Side-chain swaps in a nanobody against a ribonuclease P protein

The target was the ribonuclease P protein component from candidate division TM6 bacterium RIFCSPHIGHO2_12_FULL_32_22.

Target sequence: MKNRASQFFQFEKREAKEFFRKARSRKKIKGLEILLAPNFLDYGRLLVITPRRAGNAPQRNLIRRRLKHIFFEDKLYEQPFDCVVIVSKDAINLTFQELKEILHEIINNAKKNSQ

Starting nanobody, numbered sequentially along the chain: QVQLVESGGGLVQAGGSLRLSCAASGFIFSASLIAWYRQAPGKEREWVAAISSDESYTRYADSVKGRFTISRDNAKNTVYLQMNSLKPEDTAVYYCNVRELTEEFLLFLYWGQGTQVTVSA

Structure prediction before any mutation:
């Protein structure tokens, strides 16, 4: 079944509240702060936060677009996590390949254990 | 130790209603995200509904929106699924599910044994 890309990037305020209540793990890698929580829905979602201090609008838009593209094209929504990525100025010049490696490391290396 | 016990299933005519319960035991209920899933014969288990730990937010699969209502009673460690306007395609074993992510990025999924819902035409 084909998934619409937009669904993987939609968080309502109430959903964000639940995310931060459940987020237990966070990591900082090369200027990205990454938070994970169990997925609330039957698929994972991504929220990218680009504060003004992280860069100018074109720079913030570019890194946000690249992170979303990686999340969708590499099917990271199939992993059982909701993910928030907070961008600092130290991350604004990361290459596409570096962003891809970081997202994969965090999301794909998170372990799953069913009982 | 997390335990989940579903109840309230049965045989009902199309258009009827059932109320499912999921009784939970363990220390994580009031902070836990809880969902209902179902599995029809020969099909994969599918997500039905989820409710936030503080009851402020619910989500439903498109196939059940407007007909099913998820709720929880944190004082009784119980989650409910009110199913109205039931259709034969709602026939399935219904499971409740809890998801827990540890600080070491280990995801645990806990399932109940399920309760059968059968909707006759």
């Amino acid at each position: 079944m084909k998934n619409r890309a937009s669904q993987f990037f939609q968080f309502e305020k109430r959903e964000a509240k639940e995310f931060f209540r459940k987020a237990r793990s966070r990591k900082k890698i090369k200027g990205l702060e990454i938070l994970l929580a169990p997925n609330f829905l039957d698929y994972g979602r991504l929220l990218v936060i680009t504060p003004r201090r992280a860069g100018n609008a074109p720079q913030r838009n570019l890194i946000r677009r690249r992170l979303k593209h990686i999340f969708f094209e590499d099917k990271l929504y199939e992993q059982p996590f909701d993910c928030v990525v907070i961008v600092s100025k130290d991350a604004i010049n990361l290459t596409f390949q570096e962003l891809k490696e970081i997202l994969h490391e965090i999301i794909n290396n998170a372990k799953k254990n069913s009982q | 130790q997390v335990q989940l016990v579903e109840s309230g299933g049965g045989l009902v005519q199309a258009g009827g209603s059932l109320r499912l319960s999921c009784a939970a035991s363990g220390f994580i209920f009031s902070a836990s995200l809880i969902a209902w899933y179902r599995q029809a014969p020969g099909k994969e288990r599918e997500w039905v509904a989820a409710i936030s730990s503080d009851e402020s937010y619910t989500r439903y699969a498109d196939s059940v929106k407007g007909r099913f209502t998820i709720s929880r009673d944190n004082a009784k460690n119980t989650v409910y699924l009110q199913m109205n306007s039931l259709k034969p395609e709602d026939t399935a074993v219904y499971y409740c599910n809890v998801r827990e992510l540890t600080e070491e990025f280990l995801l645990f999924l806990y399932w109940g044994q399920g309760t059968q819902v059968t909707v006759s035409a």

All structures and binding effects described here were computed, not measured.

Round 1. In comparison to the starting design, the first baseline, the binder carrying A50H showed a large predicted loss of affinity. A50 in CDR2 had rested against F40 in a target loop, and with histidine the model could not place the binder reliably. The ring was probably too bulky for a space that suited a methyl group. The swap was dropped.

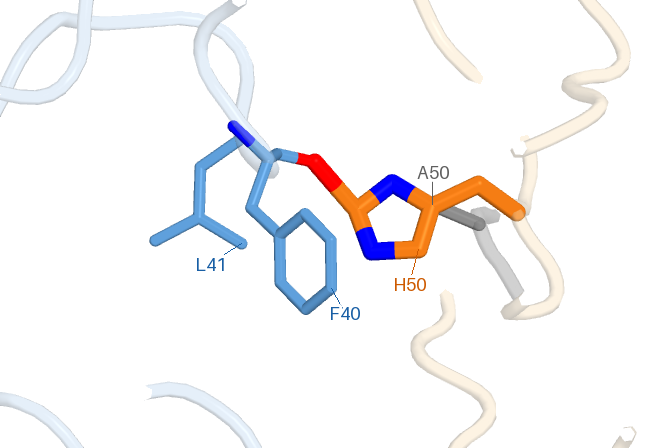
A50H beside target F40 and L41, with the old side chain gray, the new one orange and target residues blue. The close-ups each come from a single predicted structure, whose polar contacts are dashed; some don't hold up in repeat predictions, and the text doesn't count them.

Round 2. The binder bearing T102S and Y110T was predicted to engage the target about as tightly as the baseline. In CDR3, T102 had made a backbone hydrogen bond to target S25, whereas serine only grazed target R24. Y110 had brushed target Q115, and threonine made no lasting contact. Neither original side chain seemed essential, but the baseline stood.

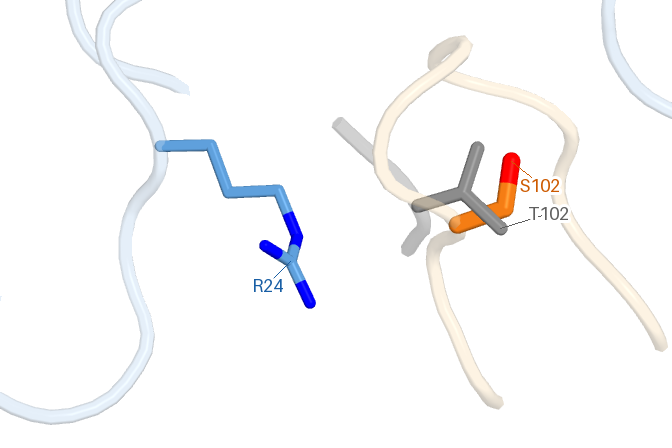
T102S beside target R24.

Round 3. For S52N with R59L, the model expected binding to fall sharply. In CDR2, S52 had lightly touched target E18 and F40, while R59 lay against target F40 and L41, near the like-charged R45. Leucine removed that possible repulsion, yet no dependable complex emerged. Either the loss of arginine's reach and polar tip or crowding by asparagine could have been responsible. Both swaps were dropped.

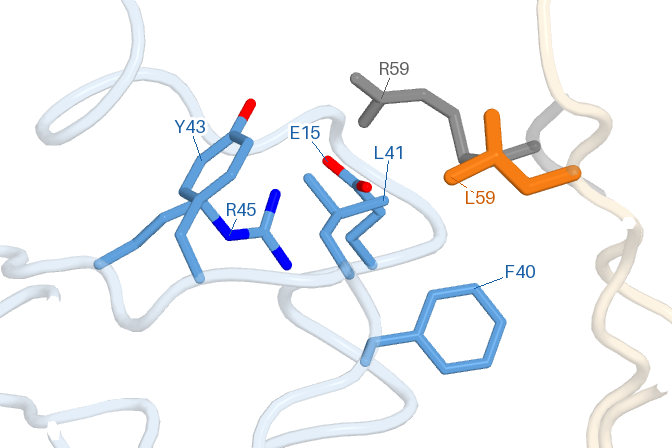
R59L with target E15, F40, L41, Y43 and R45.

Round 4. When A50T and F105K were introduced, the predicted verdict was impairment. F105 in CDR3 had lain against target S25, L36 and A110 and paired its backbone with target K111. The variant's placement was uncertain. Lysine may have suited that partly nonpolar, positively flanked patch poorly, or branched threonine may have crowded target F40. Neither was kept.

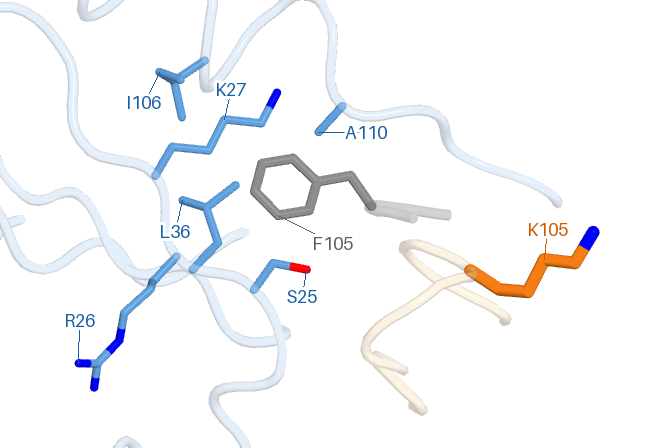
F105K, overlaid on the earlier design's pose, with target S25, R26, K27, L36, I106 and A110.

Round 5. Relative to the baseline, the binder carrying A50G and S52T lost predicted affinity, and its position could not be settled. Glycine removed the methyl group that had met target F40, while threonine added one near target E18 and F40. This part of CDR2 appeared to need a close fit, although the two effects could not be separated. The baseline remained.

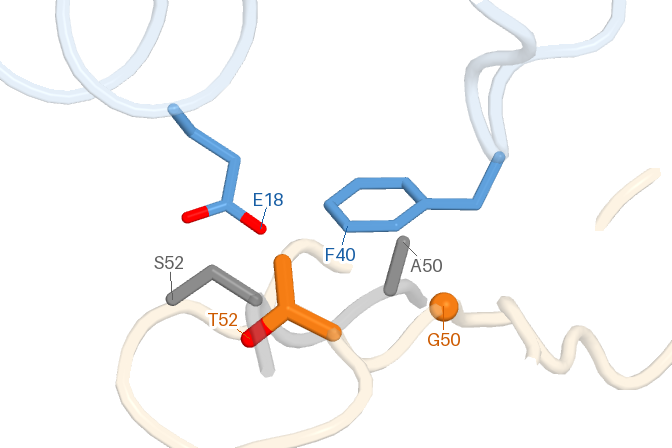
S52T and A50G with target E18 and F40.

Round 6. The binder bearing S53I and Y57E was predicted to engage the target less tightly than the baseline. In CDR2, S53 had hydrogen-bonded to target E18, and Y57 had covered target E12, E15 and F40 while bonding to E15. No trustworthy arrangement was found for the variant. Isoleucine lacked serine's hydroxyl, and glutamate replaced an aromatic ring with a negative charge beside acidic residues, a plausible source of repulsion. Both were discarded.

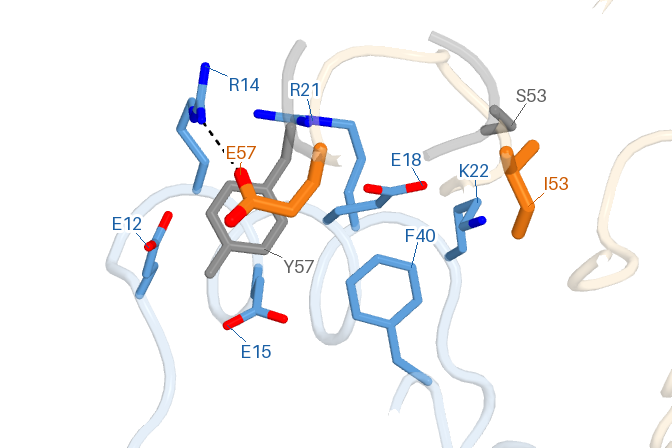
Y57E and S53I with target E12, R14, E15, E18, R21, K22 and F40.

Round 7. For R59F with F105E, binding was expected to drop steeply, and the model gave no reliable complex. The pair removed both the arginine lying across target F40 and L41 and the ring lying on target L36. Glutamate might have complemented nearby target lysines, but could not supply a nonpolar face. Either swap could have caused the loss, and neither was retained.

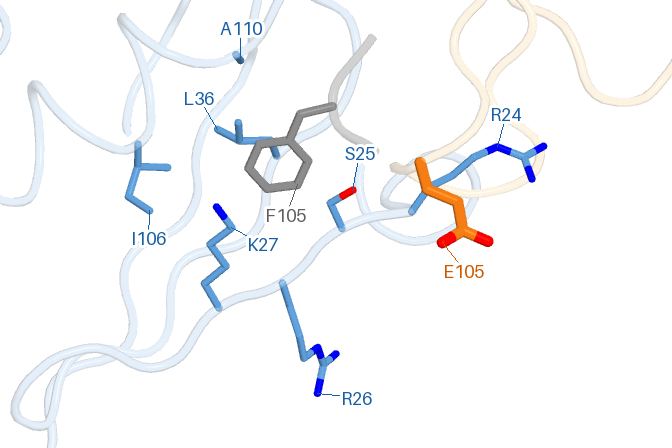
F105E, overlaid on the earlier design's pose, with target R24, S25, R26, K27, L36, I106 and A110.

Round 8. With R59I and L109Q introduced, the computed verdict was severe impairment, again without a well-defined complex. L109 in CDR3 had bonded to target N113 through its backbone, which glutamine could in principle also do. Suspicion therefore fell on position 59, where a third nonpolar replacement had accompanied a large loss, though never as a lone swap. The baseline was unchanged.

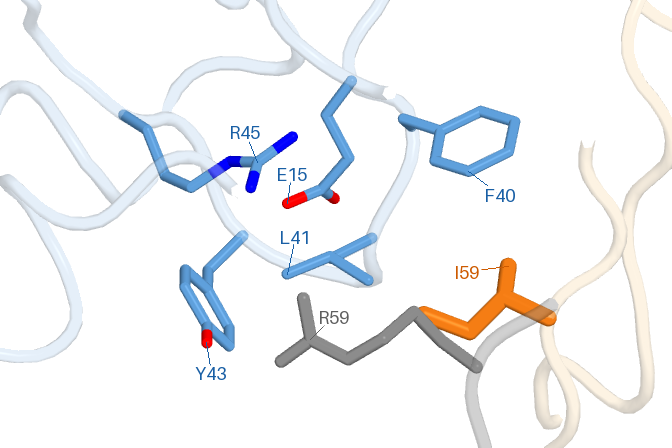
R59I with target E15, F40, L41, Y43 and R45.

Round 9. In comparison to the baseline, the binder carrying L107F showed a predicted gain in affinity. L107 in CDR3 had touched target P38, P80 and K112. Phenylalanine exchanged the P38 contact for one with target F81 and preserved the backbone hydrogen bonds to target K111 and N113. The larger ring probably filled this proline-rich, aromatic patch better. Binder S56 and Y57 also gained bonds to target R14 and E12, respectively. This design became the baseline.

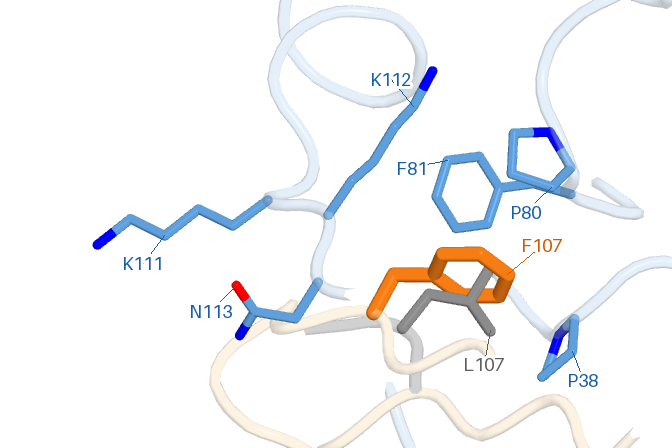
L107F with target P38, P80, F81, K111, K112 and N113.

Round 10. The binder bearing L101Q was predicted to hold the target about as tightly as the baseline. L101 in CDR3 had nestled against target S25, L36, A37, P38 and F81. Glutamine instead lay along target R24 and hydrogen-bonded to S25, while binder F105 gained a backbone bond to that serine. Polar bonds apparently offset the lost nonpolar contact. The swap was not adopted.

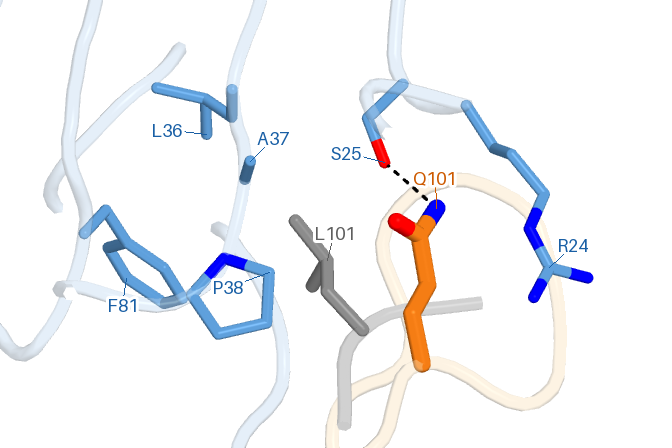
L101Q with target R24, S25, L36, A37, P38 and F81.

Round 11. For S53L, the model expected binding to hold. In the current baseline, S53 only skimmed E18 and K22 on a target helix. Leucine leaned on K22 and bonded to E18 through its backbone. The hydroxyl thus seemed dispensable, which pointed toward Y57E as the likelier problem in round 6. Serine stayed.

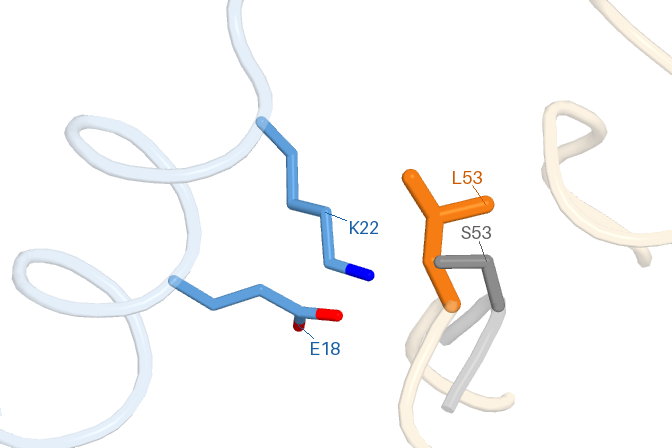
S53L with target E18 and K22.

Round 12. When E103Y and L106V were introduced, the predicted verdict was essentially no change. In CDR3, tyrosine met target R24 as glutamate had, and valine met target K111 as leucine had. Such long, flexible target side chains could probably accommodate varied neighbors. Neither swap was carried forward.

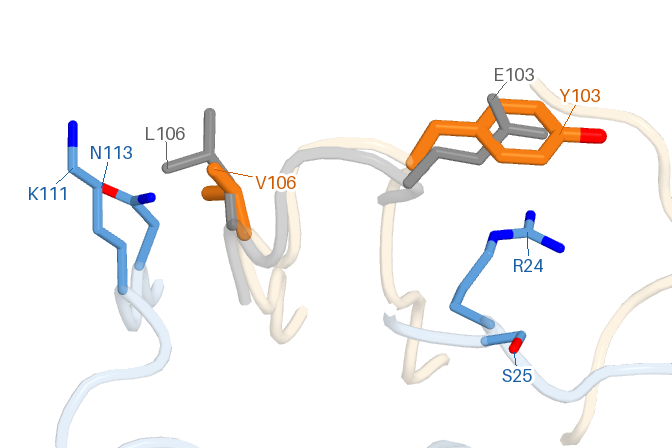
L106V and E103Y with target R24, S25, K111 and N113.

Round 13. Against the baseline, the binder carrying F108Y and L109Q gained predicted affinity. In CDR3, tyrosine kept phenylalanine's contact with target N113. Glutamine retained leucine's backbone bond to target Q115 but lost its contacts with target N113 and S114. Elsewhere, binder S52 settled against target E18, and binder L101 against target R24. More polar side chains may have suited this polar end of the target, but the contacts did not clearly explain the gain. Both swaps entered the baseline, further implicating R59I in round 8.

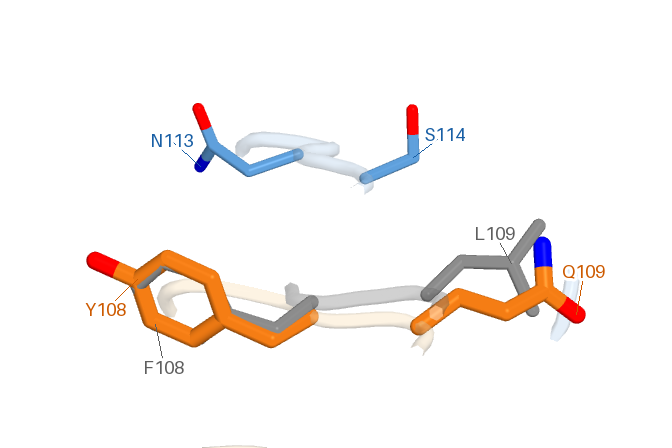
L109Q and F108Y with target N113 and S114.

Round 14. The binder bearing I51Y and Y57F was predicted to grip the target less tightly than the baseline. Position 51 in CDR2 hardly reached target F40 with either residue. Phenylalanine at 57 still lay against target E15 and F40 but lost tyrosine's hydrogen bonds to E12 and E15, and binder Y37 lost its bond to target D42. The missing hydroxyl was a plausible cause, though I51Y could have contributed. Both were rejected.

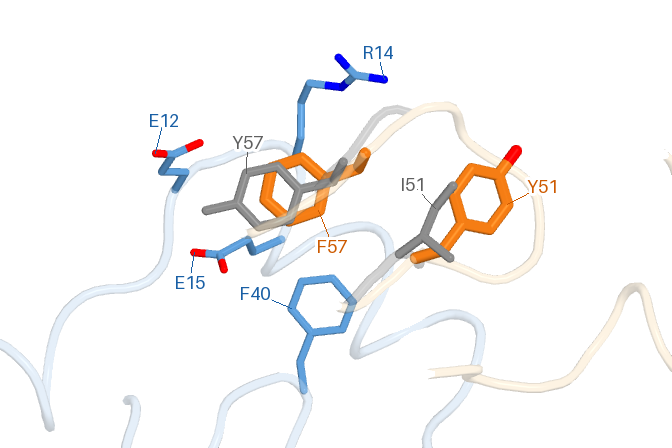
Y57F and I51Y with target E12, R14, E15 and F40.

Round 15. For E100F with L101Q, the model expected binding to rise. Position 100 in CDR3 only brushed target P38 before and after. Glutamine at 101 again traded nonpolar contacts for a hydrogen bond to target S25. Binder F105 also bonded to S25, while binder L33 and Y37 closed against target P38 and D42, respectively. L101Q alone had been neutral on an earlier baseline, so the gain may have needed the combination or the intervening swaps. The pair joined the baseline.

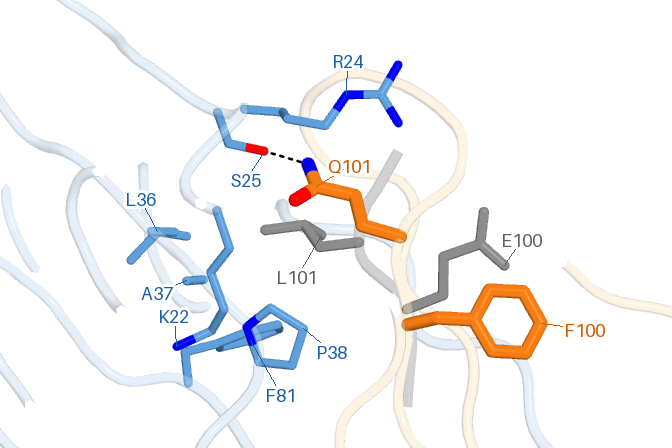
L101Q and E100F with target K22, R24, S25, L36, A37, P38 and F81.

Round 16. With F100P and F105L introduced, the predicted verdict was strong impairment. Proline, like phenylalanine, scarcely met target P38. F105 had touched target S25, R26, L36 and A110 and made backbone bonds to S25 and K111, whereas leucine kept no stable contact. Losing the ring may have unseated CDR3, and proline may have distorted its backbone. Neither swap was kept.

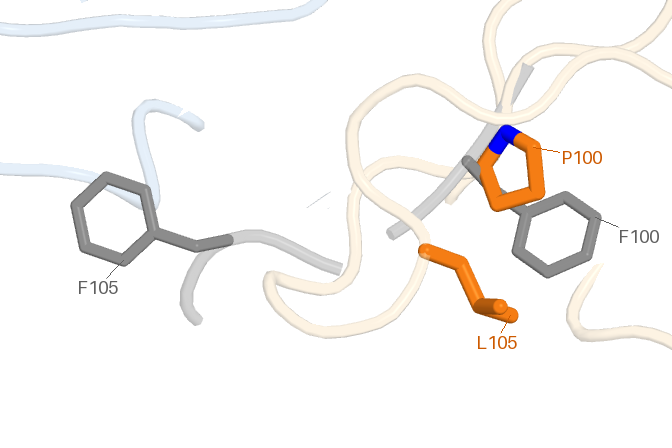
F105L and F100P, with the old binder overlaid on the new pose and no target residue near enough to draw.

Round 17. Compared with the baseline, the binder carrying E104G and F105L showed a large computed loss of affinity. Glycine gave up the contact of E104 with target S25. Leucine touched only that serine, and binder Q101 lost its hydrogen bond to it. Glycine could have loosened CDR3, but this second large loss involving F105L suggested that a nonpolar side chain alone could not replace the broad ring. The baseline stood.

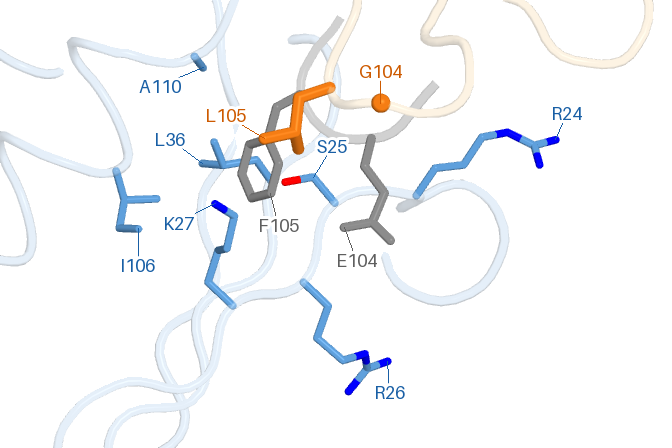
F105L and E104G with target R24, S25, R26, K27, L36, I106 and A110.

Round 18. The binder bearing I51V and S53N was predicted to engage the target about as tightly as the baseline. Valine, like isoleucine, only grazed target F40. Asparagine traded serine's hydrogen bond with target E18 for contact with target K22, which also formed a salt bridge with binder D54. These exchanges seemed to balance, and the swaps were left out.

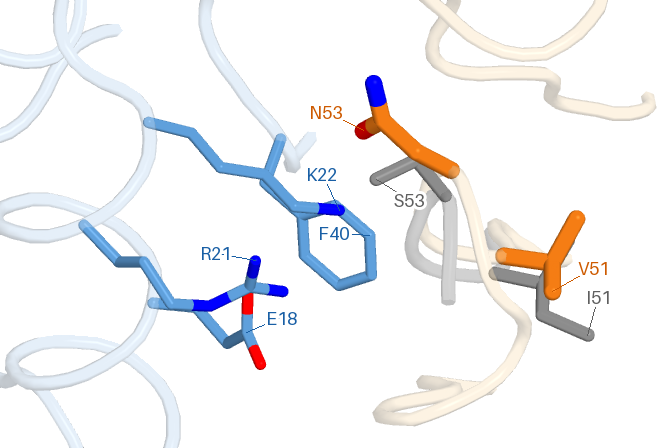
S53N and I51V with target E18, R21, K22 and F40.

Round 19. For S52Y with R99Y, the model expected binding to fall sharply and found no convincing placement. S52 had sat against target E18, where tyrosine may have been too large. R99 in CDR3 had hydrogen-bonded to the backbone of target N39 and L41, an arrangement that tyrosine's single hydroxyl was unlikely to reproduce. The blame could not be divided, and both were dropped.

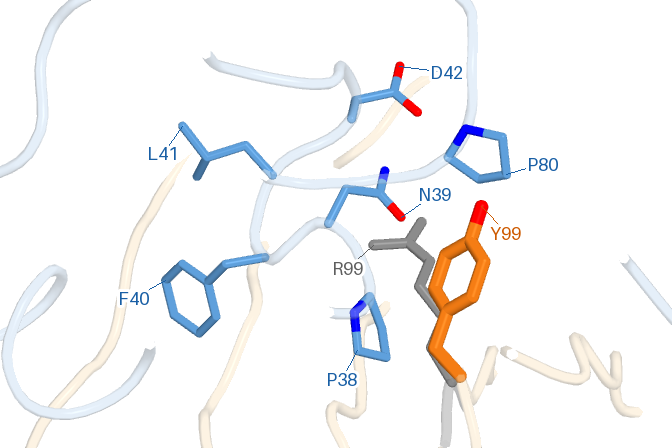
R99Y, overlaid on the earlier design's pose, with target P38, N39, F40, L41, D42 and P80.

The best design was the one from round 15, carrying E100F, L101Q, L107F, F108Y and L109Q. Its predicted binding was far better than that of the start, and its interface was modelled with confidence.

Final nanobody: QVQLVESGGGLVQAGGSLRLSCAASGFIFSASLIAWYRQAPGKEREWVAAISSDESYTRYADSVKGRFTISRDNAKNTVYLQMNSLKPEDTAVYYCNVRFQTEEFLFYQYWGQGTQVTVSA

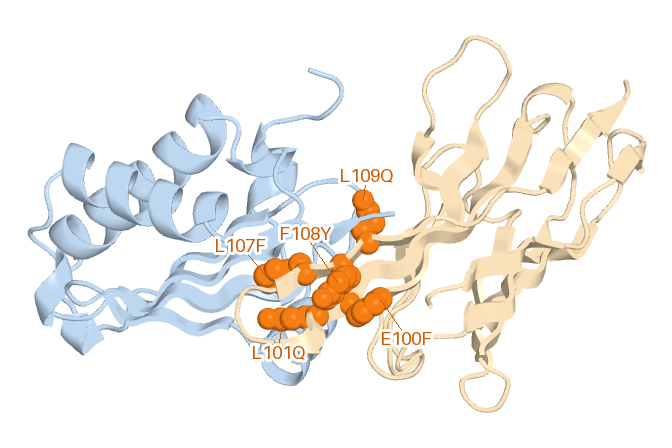
The final complex, with the target pale blue, the binder pale orange and side chains that differ from the start shown as orange spheres.

The predictions favored a CDR3 whose backbone paired with target K111, N113 and Q115, supported by phenylalanines at binder positions 105 and 107 over the patch around target L36 and F81. Polar Y108 and Q109 suited the end of this stretch, and Q101 with F100 was favored as a pair.

Around the target loop from N39 to D42, the predictions favored keeping small A50 against F40, R59 across F40 and L41, and R99 bonded to the loop's backbone, with framework Y37 and W47 alongside. R59 also formed a salt bridge with target E15 in the final model. The acidic target helix appeared to call for a small residue at binder position 52 and for Y57, with both its ring and its hydroxyl. Binder positions 53, 102, 103, 106 and 110 tolerated some variation.

The predictions argued against bulk at binder positions 50 and 52, nonpolar replacements for R59, a negative charge at 57, and removal of the F105 ring, the Y57 hydroxyl or the R99 side chain. Of these cautions, only the one at position 50 rested on a lone swap, and the rest were inferred from pairs.